The target here is the DUF4219 domain-containing protein from Cajanus cajan, and its binding site poses a mixed chemical problem. Greasy side chains (F11, P12, Y30, A77, F84, M88) lie close to basic ones (K70, K72, R73), so a binder must bury oil and answer positive charge within one small footprint. The binder is a 75-residue chain of helices, and its helix 1 and helix 3 face the target. Everything below, structures and outcomes alike, is computed by a structure prediction model; nothing has been measured in a lab.

Target sequence: MEAETNFSQIFPPIFDGESYDPWAVRMEAYLEALDLWEVVEDDYDVSALPDNPTVVQIKIHKEKKIKKAKAKRCLFACVSQNIFTRIMTLKSAKTIWDYLKEEYAGDERI

Starting binder, the first template: QSLRIKFFQAFVSGDMSSFIRYAIEALKSASSNGDGGDAEVREILRTARQMFYVFLLEAEELAEDDEDDERRRRR

Co-folded model of the target and the binder:
């Protein structure tokens, strides 16, 4: 039998500045299902290639850059326009995630 | 419905060709409606500008990264 609903078939939750905690739980699960949460949680630098890189080094470098870009795009697509204008200059998915947590999580908790 | 998901997936995957194709399909759908329009299509069009700006910003970053990767800065 088909397992569960494929997360790629579900539109991700949109954060509009309200109810951060429920949104964050669902968004983390969504990112994990896309294999992107690791990049958000534990941002890694993509080292510049050395002067004479091997084929393997080039491939890994490219894959890391692609995964970081996907995570960032996913987060940009999952916020309202007002929030997008506040985060659009941030350089990584981790920085975006940490910003949203710092700005919005504390307001709903004491 | 299905168009909104395909549009989103094209954007996240960095597939600009499909992204543009789905955005054009949404524009055609909105143009043929007299009034109201489909809420799904309206959502696509509302977010398309934002997502397009992300593609442009990334293109600029990739050009800078490729230049740095291929050779050192010459100053």

Each mutant is compared with the template, meaning the best design so far. Both chains have an F11 and an R73, so watch whose residue is meant.

Q: The first mutant carries L62A/E67D, both on helix 3 of the binder. Neither L62 nor E67 has a steady contact with the target. Which better describes it: a stronger predicted binder than the template, or a weaker one?

A: Neither; it is predicted to bind about equally, and the template stays. A62 and D67 also find no steady partner. Trimming a side chain that touches nothing probably costs little.

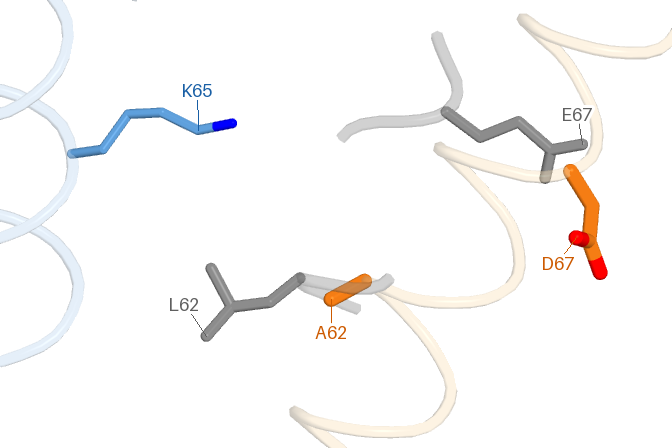
Close-up of L62A/E67D near the target's K65, with the old side chains gray, the new ones orange and the target's residue blue. Dashes in these pictures mark polar contacts in a single prediction; the description keeps to bonds found in a majority of the models.

Q: Next comes F8Y/V54F. F8, on helix 1, sits against the target's F11, P12, Y30, A77 and C78; V54, on helix 3, rests on F76 and F84. Choose one label for the predicted effect: beneficial, detrimental or neutral.

A: Detrimental, and by a large margin in the prediction, so the template is kept. The model settles on no reliable pose, so new contacts can't be read. Tyrosine brings a polar hydroxyl to a greasy pocket and phenylalanine is bulkier than valine; either may be at fault.

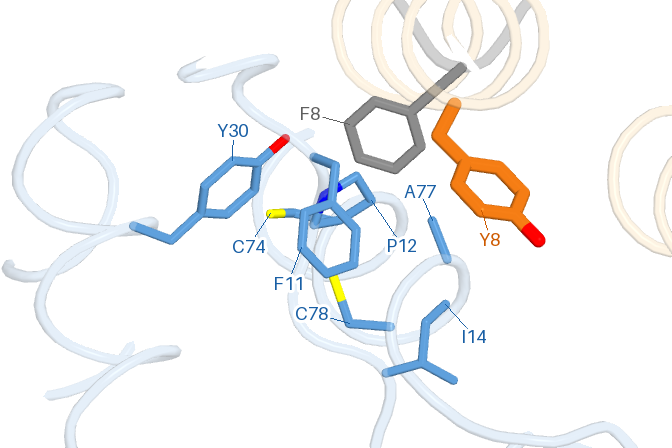
Close-up of F8Y with the target's F11, P12, I14, Y30, C74, A77 and C78.

Q: Consider R4K/V12P/L57I. On helix 1, R4 lies on the target's F11, while V12 leans on C74 and its backbone hydrogen-bonds to R73. On helix 3, L57 only grazes M88. Is this mutant expected to impair binding?

A: Yes, predicted binding is impaired, and the template is unchanged. No trustworthy pose emerges. Proline fits poorly inside a helix, which makes V12P a plausible culprit, though the three replacements are not separated.

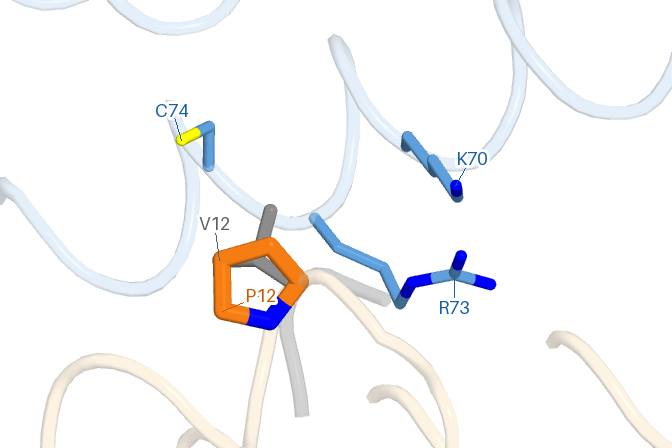
Close-up of V12P with the target's K70, R73 and C74.

Q: I'm sorry to bother you, but could you say whether E58Q/L62I is a favourable change for predicted binding? E58, on helix 3, lies along the target's R73 and forms a salt bridge with it; L62 still has no steady contact.

A: No, it is predicted to be unfavourable, and the template stands. Q58 keeps touching R73 and hydrogen-bonds to it, and the backbone of the binder's F11 gains a hydrogen bond to R73, while I62 touches nothing steadily. The likely loss is charge: glutamine is neutral, so the salt bridge is gone.

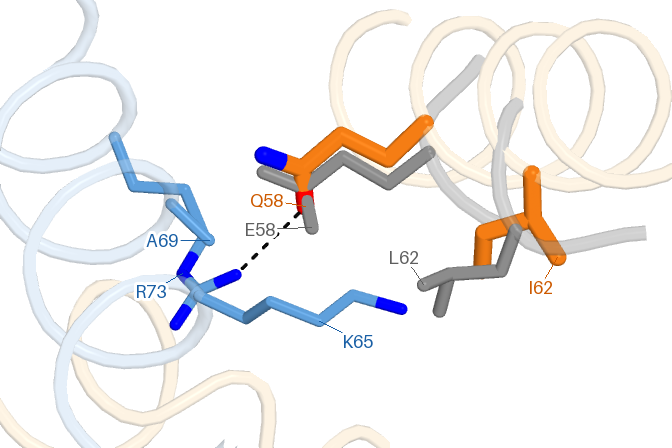
Close-up of E58Q/L62I with the target's K65, A69 and R73.

Q: Now R4Q/R49A/E58D. R4 covers the target's F11, R49 on helix 3 has no steady contact, and E58 pairs with R73. Is this mutant a stronger predicted binder than the template, or a weaker one?

A: A much weaker one, by prediction, and it is not carried forward. The pose is too uncertain to give contacts. Aspartate keeps the acid but is shorter than glutamate, so its reach to R73 may suffer; the lost arginines could matter too.

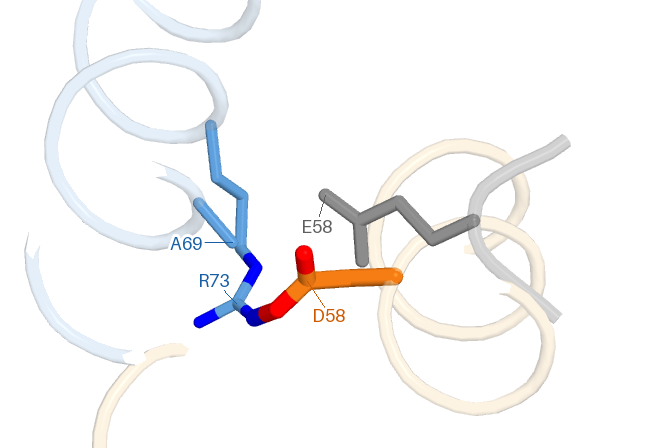
Close-up of E58D with the target's A69 and R73.

Q: Take L57V/E58Q/L62N, all on helix 3. L57 skims the target's M88, E58 holds R73 by a salt bridge, and L62 meets nothing steadily. Beneficial, detrimental or neutral for predicted binding?

A: Detrimental, by prediction, and the template remains. Again there is no dependable pose. The missing negative charge at 58 is a reasonable suspect, but the smaller valine at 57 comes with it.

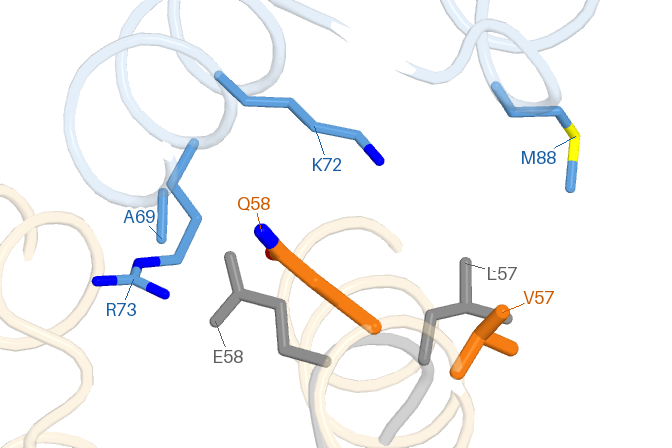
Close-up of L57V/E58Q with the target's A69, K72, R73 and M88.

Q: The next mutant is S13N/Q50K/E58D. S13, on helix 1, lightly touches the target's K70 and R73. On helix 3, the Q50 side chain hydrogen-bonds to the backbone of F76 and lies on F84, and E58 pairs with R73. Does this impair predicted binding?

A: Yes, it is predicted to bind less well, and the template holds. Yet the contact list grows: N13 hydrogen-bonds to K70, K50 reaches the backbones of F76 and V79 while keeping F84, and D58 bridges both K72 and R73. Elsewhere, the binder's F11 backbone bonds to R73, D66 bridges K62, and R72 bonds to the backbone of L49. These contacts do not explain the drop.

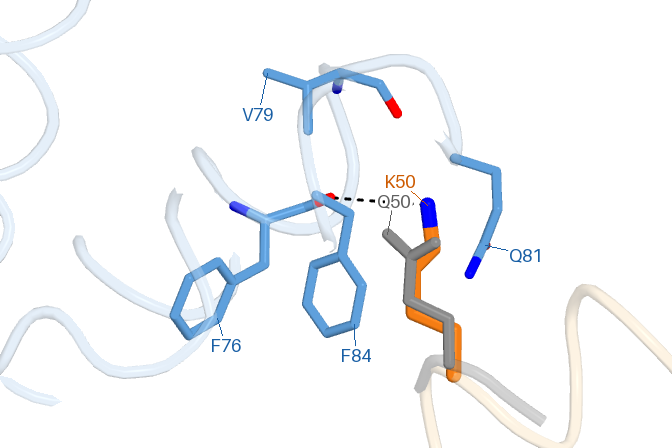
Close-up of Q50K with the target's F76, V79, Q81 and F84.

Q: Could you say, please, whether V54L/E58L/D69P is a favourable change for predicted binding? On helix 3, V54 rests on the target's F76 and F84, E58 pairs with R73, and D69 has no steady contact.

A: No, it is predicted to be strongly unfavourable, and the template stays. The pose cannot be trusted. Leucine at 58 offers only grease to a positively charged arginine, a likely mismatch, though the other two replacements may contribute.

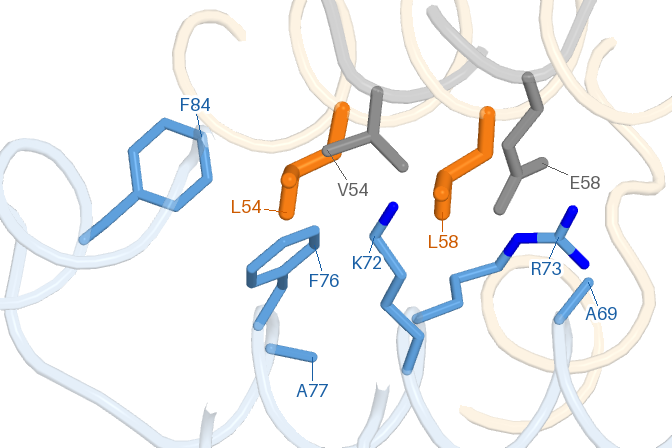
Close-up of V54L/E58L with the target's A69, K72, R73, F76, A77 and F84.

Q: E58Q/E61S changes two acids on helix 3: E58 forms a salt bridge with the target's R73, and E61 with K72. Is the mutant predicted to be stronger or weaker than the template?

A: Far weaker, in the prediction, so the template is retained. No reliable contacts can be listed. Both replacements are neutral, so the basic patch probably goes unanswered at two points at once.

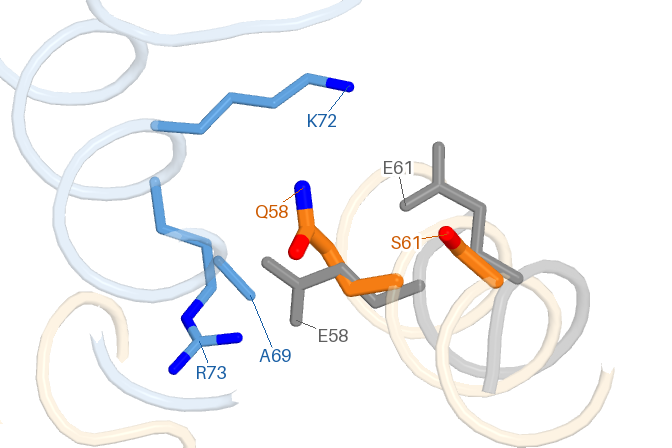
Close-up of E58Q/E61S with the target's A69, K72 and R73.

Q: S13D/E61K adds an acid on helix 1 and reverses a charge on helix 3. S13 lightly touches the target's K70 and R73; E61 bridges K72. Which label fits the prediction: beneficial, detrimental or neutral?

A: Neutral; predicted binding is about the same, and the template is kept. D13 forms a salt bridge with K70, while K61 loses K72 and only brushes K91. The new charge pair may offset the lost one.

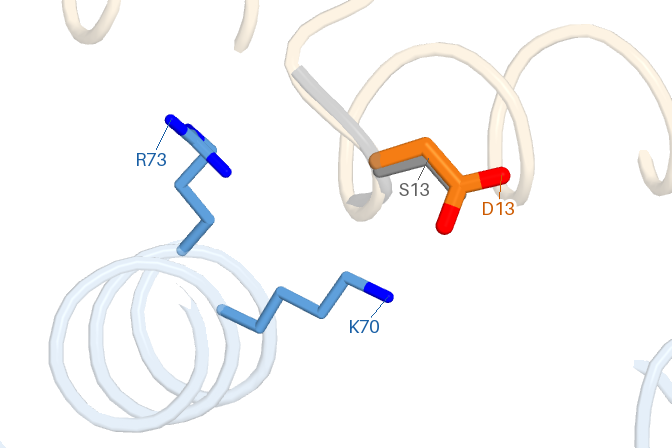
Close-up of S13D with the target's K70 and R73.

Q: In S13N/M51L/E58N, S13 grazes the target's K70 and R73, M51 on helix 3 sits on A77, and E58 pairs with R73. Is predicted binding impaired?

A: Yes, severely, according to the model, and the template does not change. There is no settled pose to read. Asparagine at 58 is both neutral and shorter than glutamate, which may weaken the hold on R73, but the trio is not untangled.

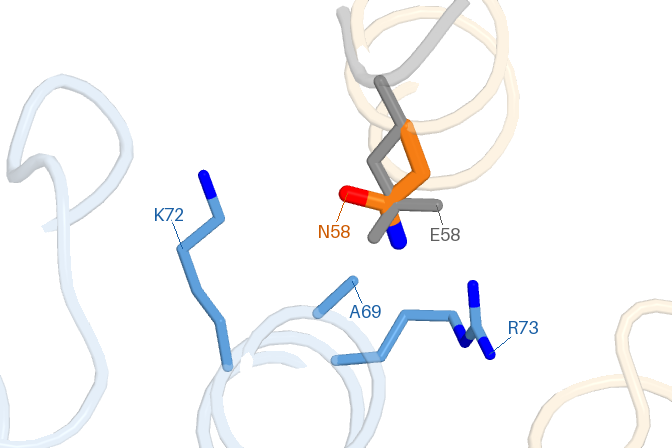
Close-up of E58N with the target's A69, K72 and R73.

Q: What about Q50R/M51Y: is it favourable for predicted binding? Q50 hydrogen-bonds to the backbone of the target's F76 and lies on F84; M51 sits on A77.

A: Yes, it is predicted to be favourable, and this mutant becomes the template. R50 bonds to the backbones of F76 and V79 and also to Q81, still covering F84. Y51 stays on A77, while E58 no longer lies along R73. Arginine's longer, hydrogen-bond-rich side chain may explain the gain, though Y51 arrives with it.

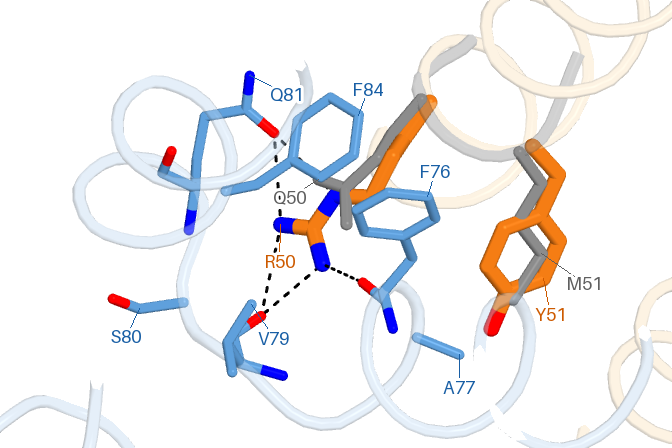
Close-up of Q50R/M51Y with the target's F76, A77, V79, S80, Q81 and F84.

Q: On this new template, try F8M/Q9H/L57F. F8 sits against the target's F11, P12, Y30 and A77; its helix 1 neighbour Q9 touches S8; L57 grazes M88. Stronger or weaker, by prediction?

A: Much weaker, as modelled, and the template stays. M8 keeps P12, Y30 and A77 but loses F11. H9 gains F7, including a hydrogen bond to its backbone, and F57 covers M88, yet the binder's Y53 loses F84 and M88. Methionine lacks an aromatic ring, a possible reason for the loss.

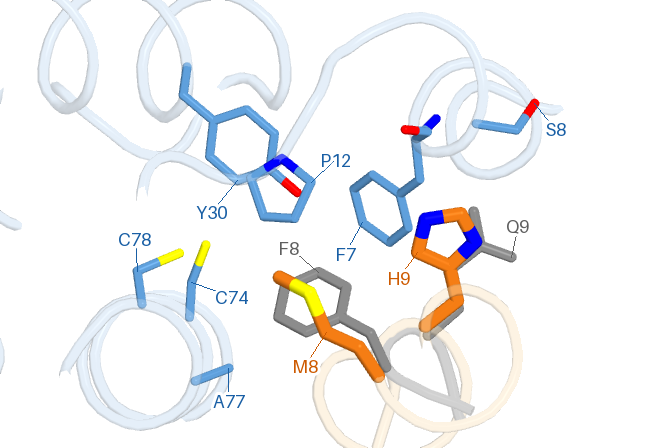
Close-up of F8M/Q9H with the target's F7, S8, P12, Y30, C74, A77 and C78.

Q: S13N/R74H pairs a helix 1 position that lightly touches the target's K70 and R73 with a loop residue, the binder's R74, that has no steady contact. Beneficial, detrimental or neutral?

A: Neutral; the prediction barely separates it from the template, which is kept. N13 hydrogen-bonds to K70, and H74 touches nothing steadily. One polar contact at this spot seems to add little.

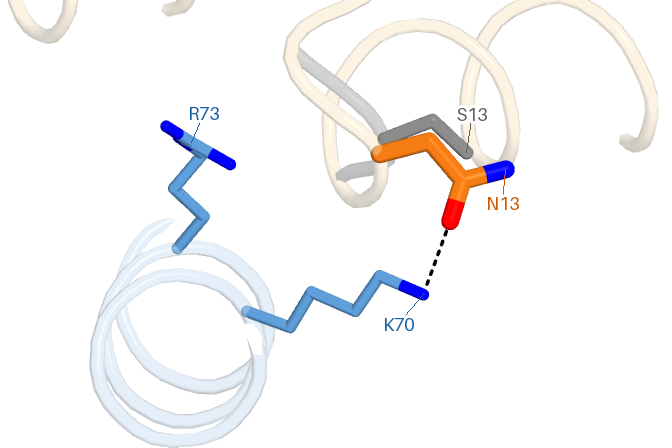
Close-up of S13N with the target's K70 and R73.

Q: Y51D/V54A alters two helix 3 residues: Y51 sits on the target's A77, V54 on F76 and F84. Does it impair predicted binding?

A: Yes, by a large predicted margin, and the template is unchanged. The model offers no firm pose. A charged aspartate suits a greasy surface badly, and alanine covers less of it than valine; either or both may be to blame.

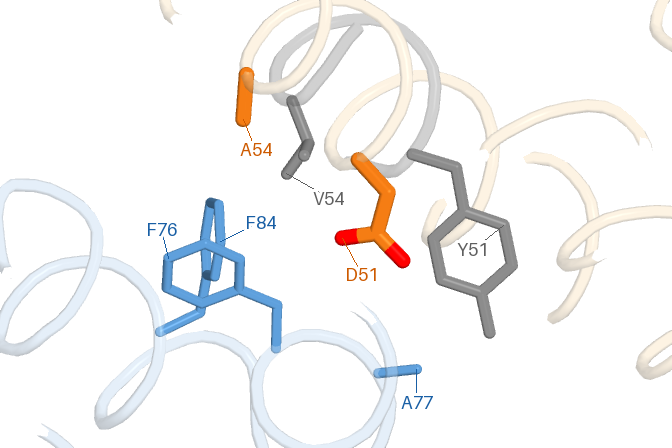
Close-up of Y51D/V54A, laid onto the earlier design's pose, with the target's F76, A77 and F84.

Q: Is E25L/Y53T/R73H a favourable change for predicted binding? Y53, on helix 3, covers the target's F84 and M88. E25 on helix 2 and the binder's own R73 on helix 3 have no steady contact.

A: Yes, it is predicted to be favourable, and it becomes the template. T53 now only skims F84 and M88, and L25 and H73 touch nothing steadily. The contacts do not explain the gain, and the three replacements cannot be ranked.

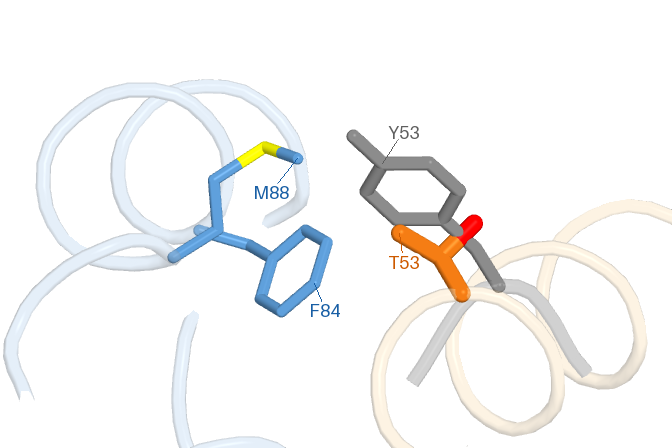
Close-up of Y53T with the target's F84 and M88.

Q: F8K/Q9E puts two charged residues on helix 1. F8 sits against the target's F11, P12 and A77; Q9 has no steady contact in this template. Stronger or weaker, by prediction?

A: Far weaker, the model predicts, and the template is retained. The binder moves to a different pose, where neither K8 nor E9 has a steady partner. A charged lysine is a poor substitute for phenylalanine against greasy residues, which probably matters most.

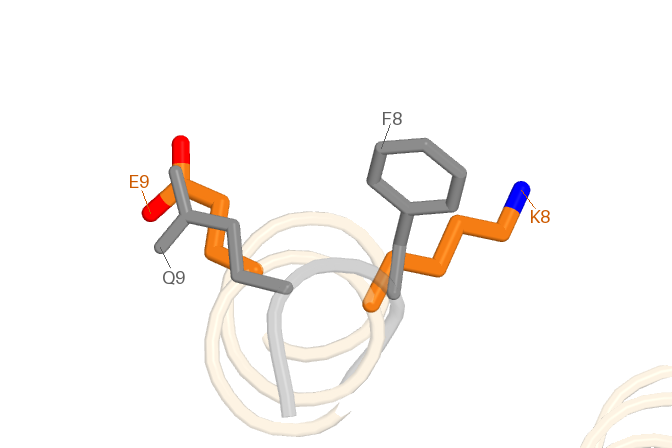
Close-up of F8K/Q9E, with the old binder laid onto the new pose and no target residue close enough to be drawn.

Q: Finally, I5Q/E60R. I5, on helix 1, lightly touches the target's F11; E60, on helix 3, has no steady contact. Choose a label for its predicted effect.

A: Beneficial, by prediction, so this mutant is the new template. Q5 lies more fully on I10 and F11, R60 still touches nothing steadily, and the binder's F11 lets go of A77. The fuller cover from Q5 may help, but E60R is not tested apart from it.

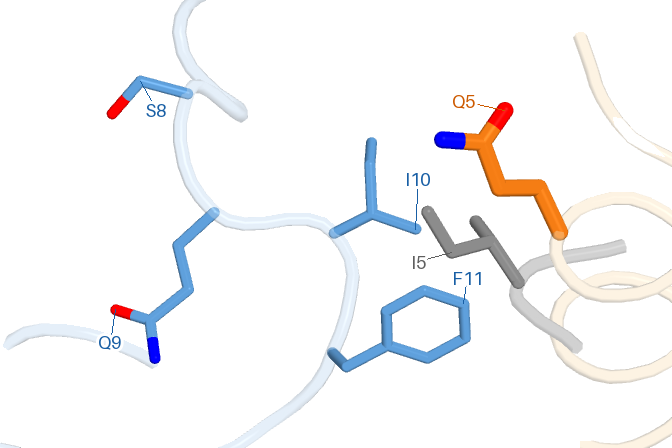
Close-up of I5Q with the target's S8, Q9, I10 and F11.

That last template is the overall best, and it is predicted to bind far better than the starting design. It combines Q50R/M51Y, E25L/Y53T/R73H and I5Q/E60R.

Final binder: QSLRQKFFQAFVSGDMSSFIRYAILALKSASSNGDGGDAEVREILRTARRYFTVFLLEARELAEDDEDDERRHRR

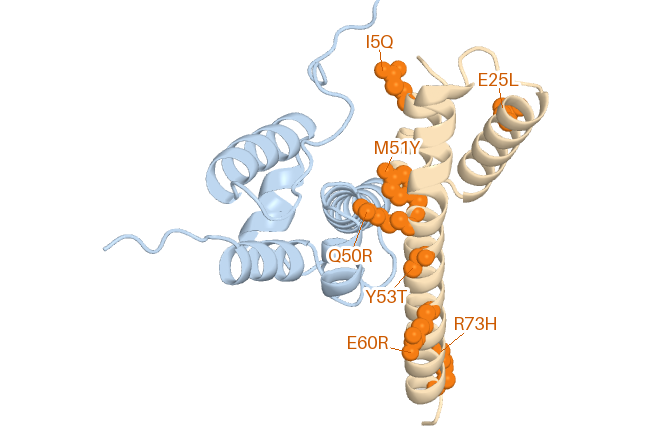
The whole final complex, with the target pale blue, the binder pale orange and the side chains that differ from the start shown as orange spheres.

So what does this target want from a binder? The predictions favor phenylalanine at position 8, set against F11, P12 and A77: tyrosine, methionine and lysine all fare far worse there, each alongside another replacement. They favor valine at 54, between F76 and F84, since phenylalanine, leucine and alanine all appear in badly losing mutants. At 51, tyrosine or methionine can sit on A77, while leucine and aspartate appear only in losers.

For the basic patch, they favor glutamate at 58, facing R73. Glutamine, asparagine, leucine and even aspartate never win there, though none is tried alone. Glutamate at 61 answers K72, but it looks less strict: lysine is tolerated when S13D supplies another acid. Position 13 itself seems forgiving. At 50, arginine is the favored reach toward F76, V79 and Q81; lysine makes similar backbone contacts in a losing mutant, so contacts alone are no guarantee.

At the edges, glutamine at 5 and threonine at 53 are accepted, both within winning combinations. What to avoid, on these predictions, is charge in the greasy pocket, loss of the acid facing R73, and, more tentatively, proline at 12.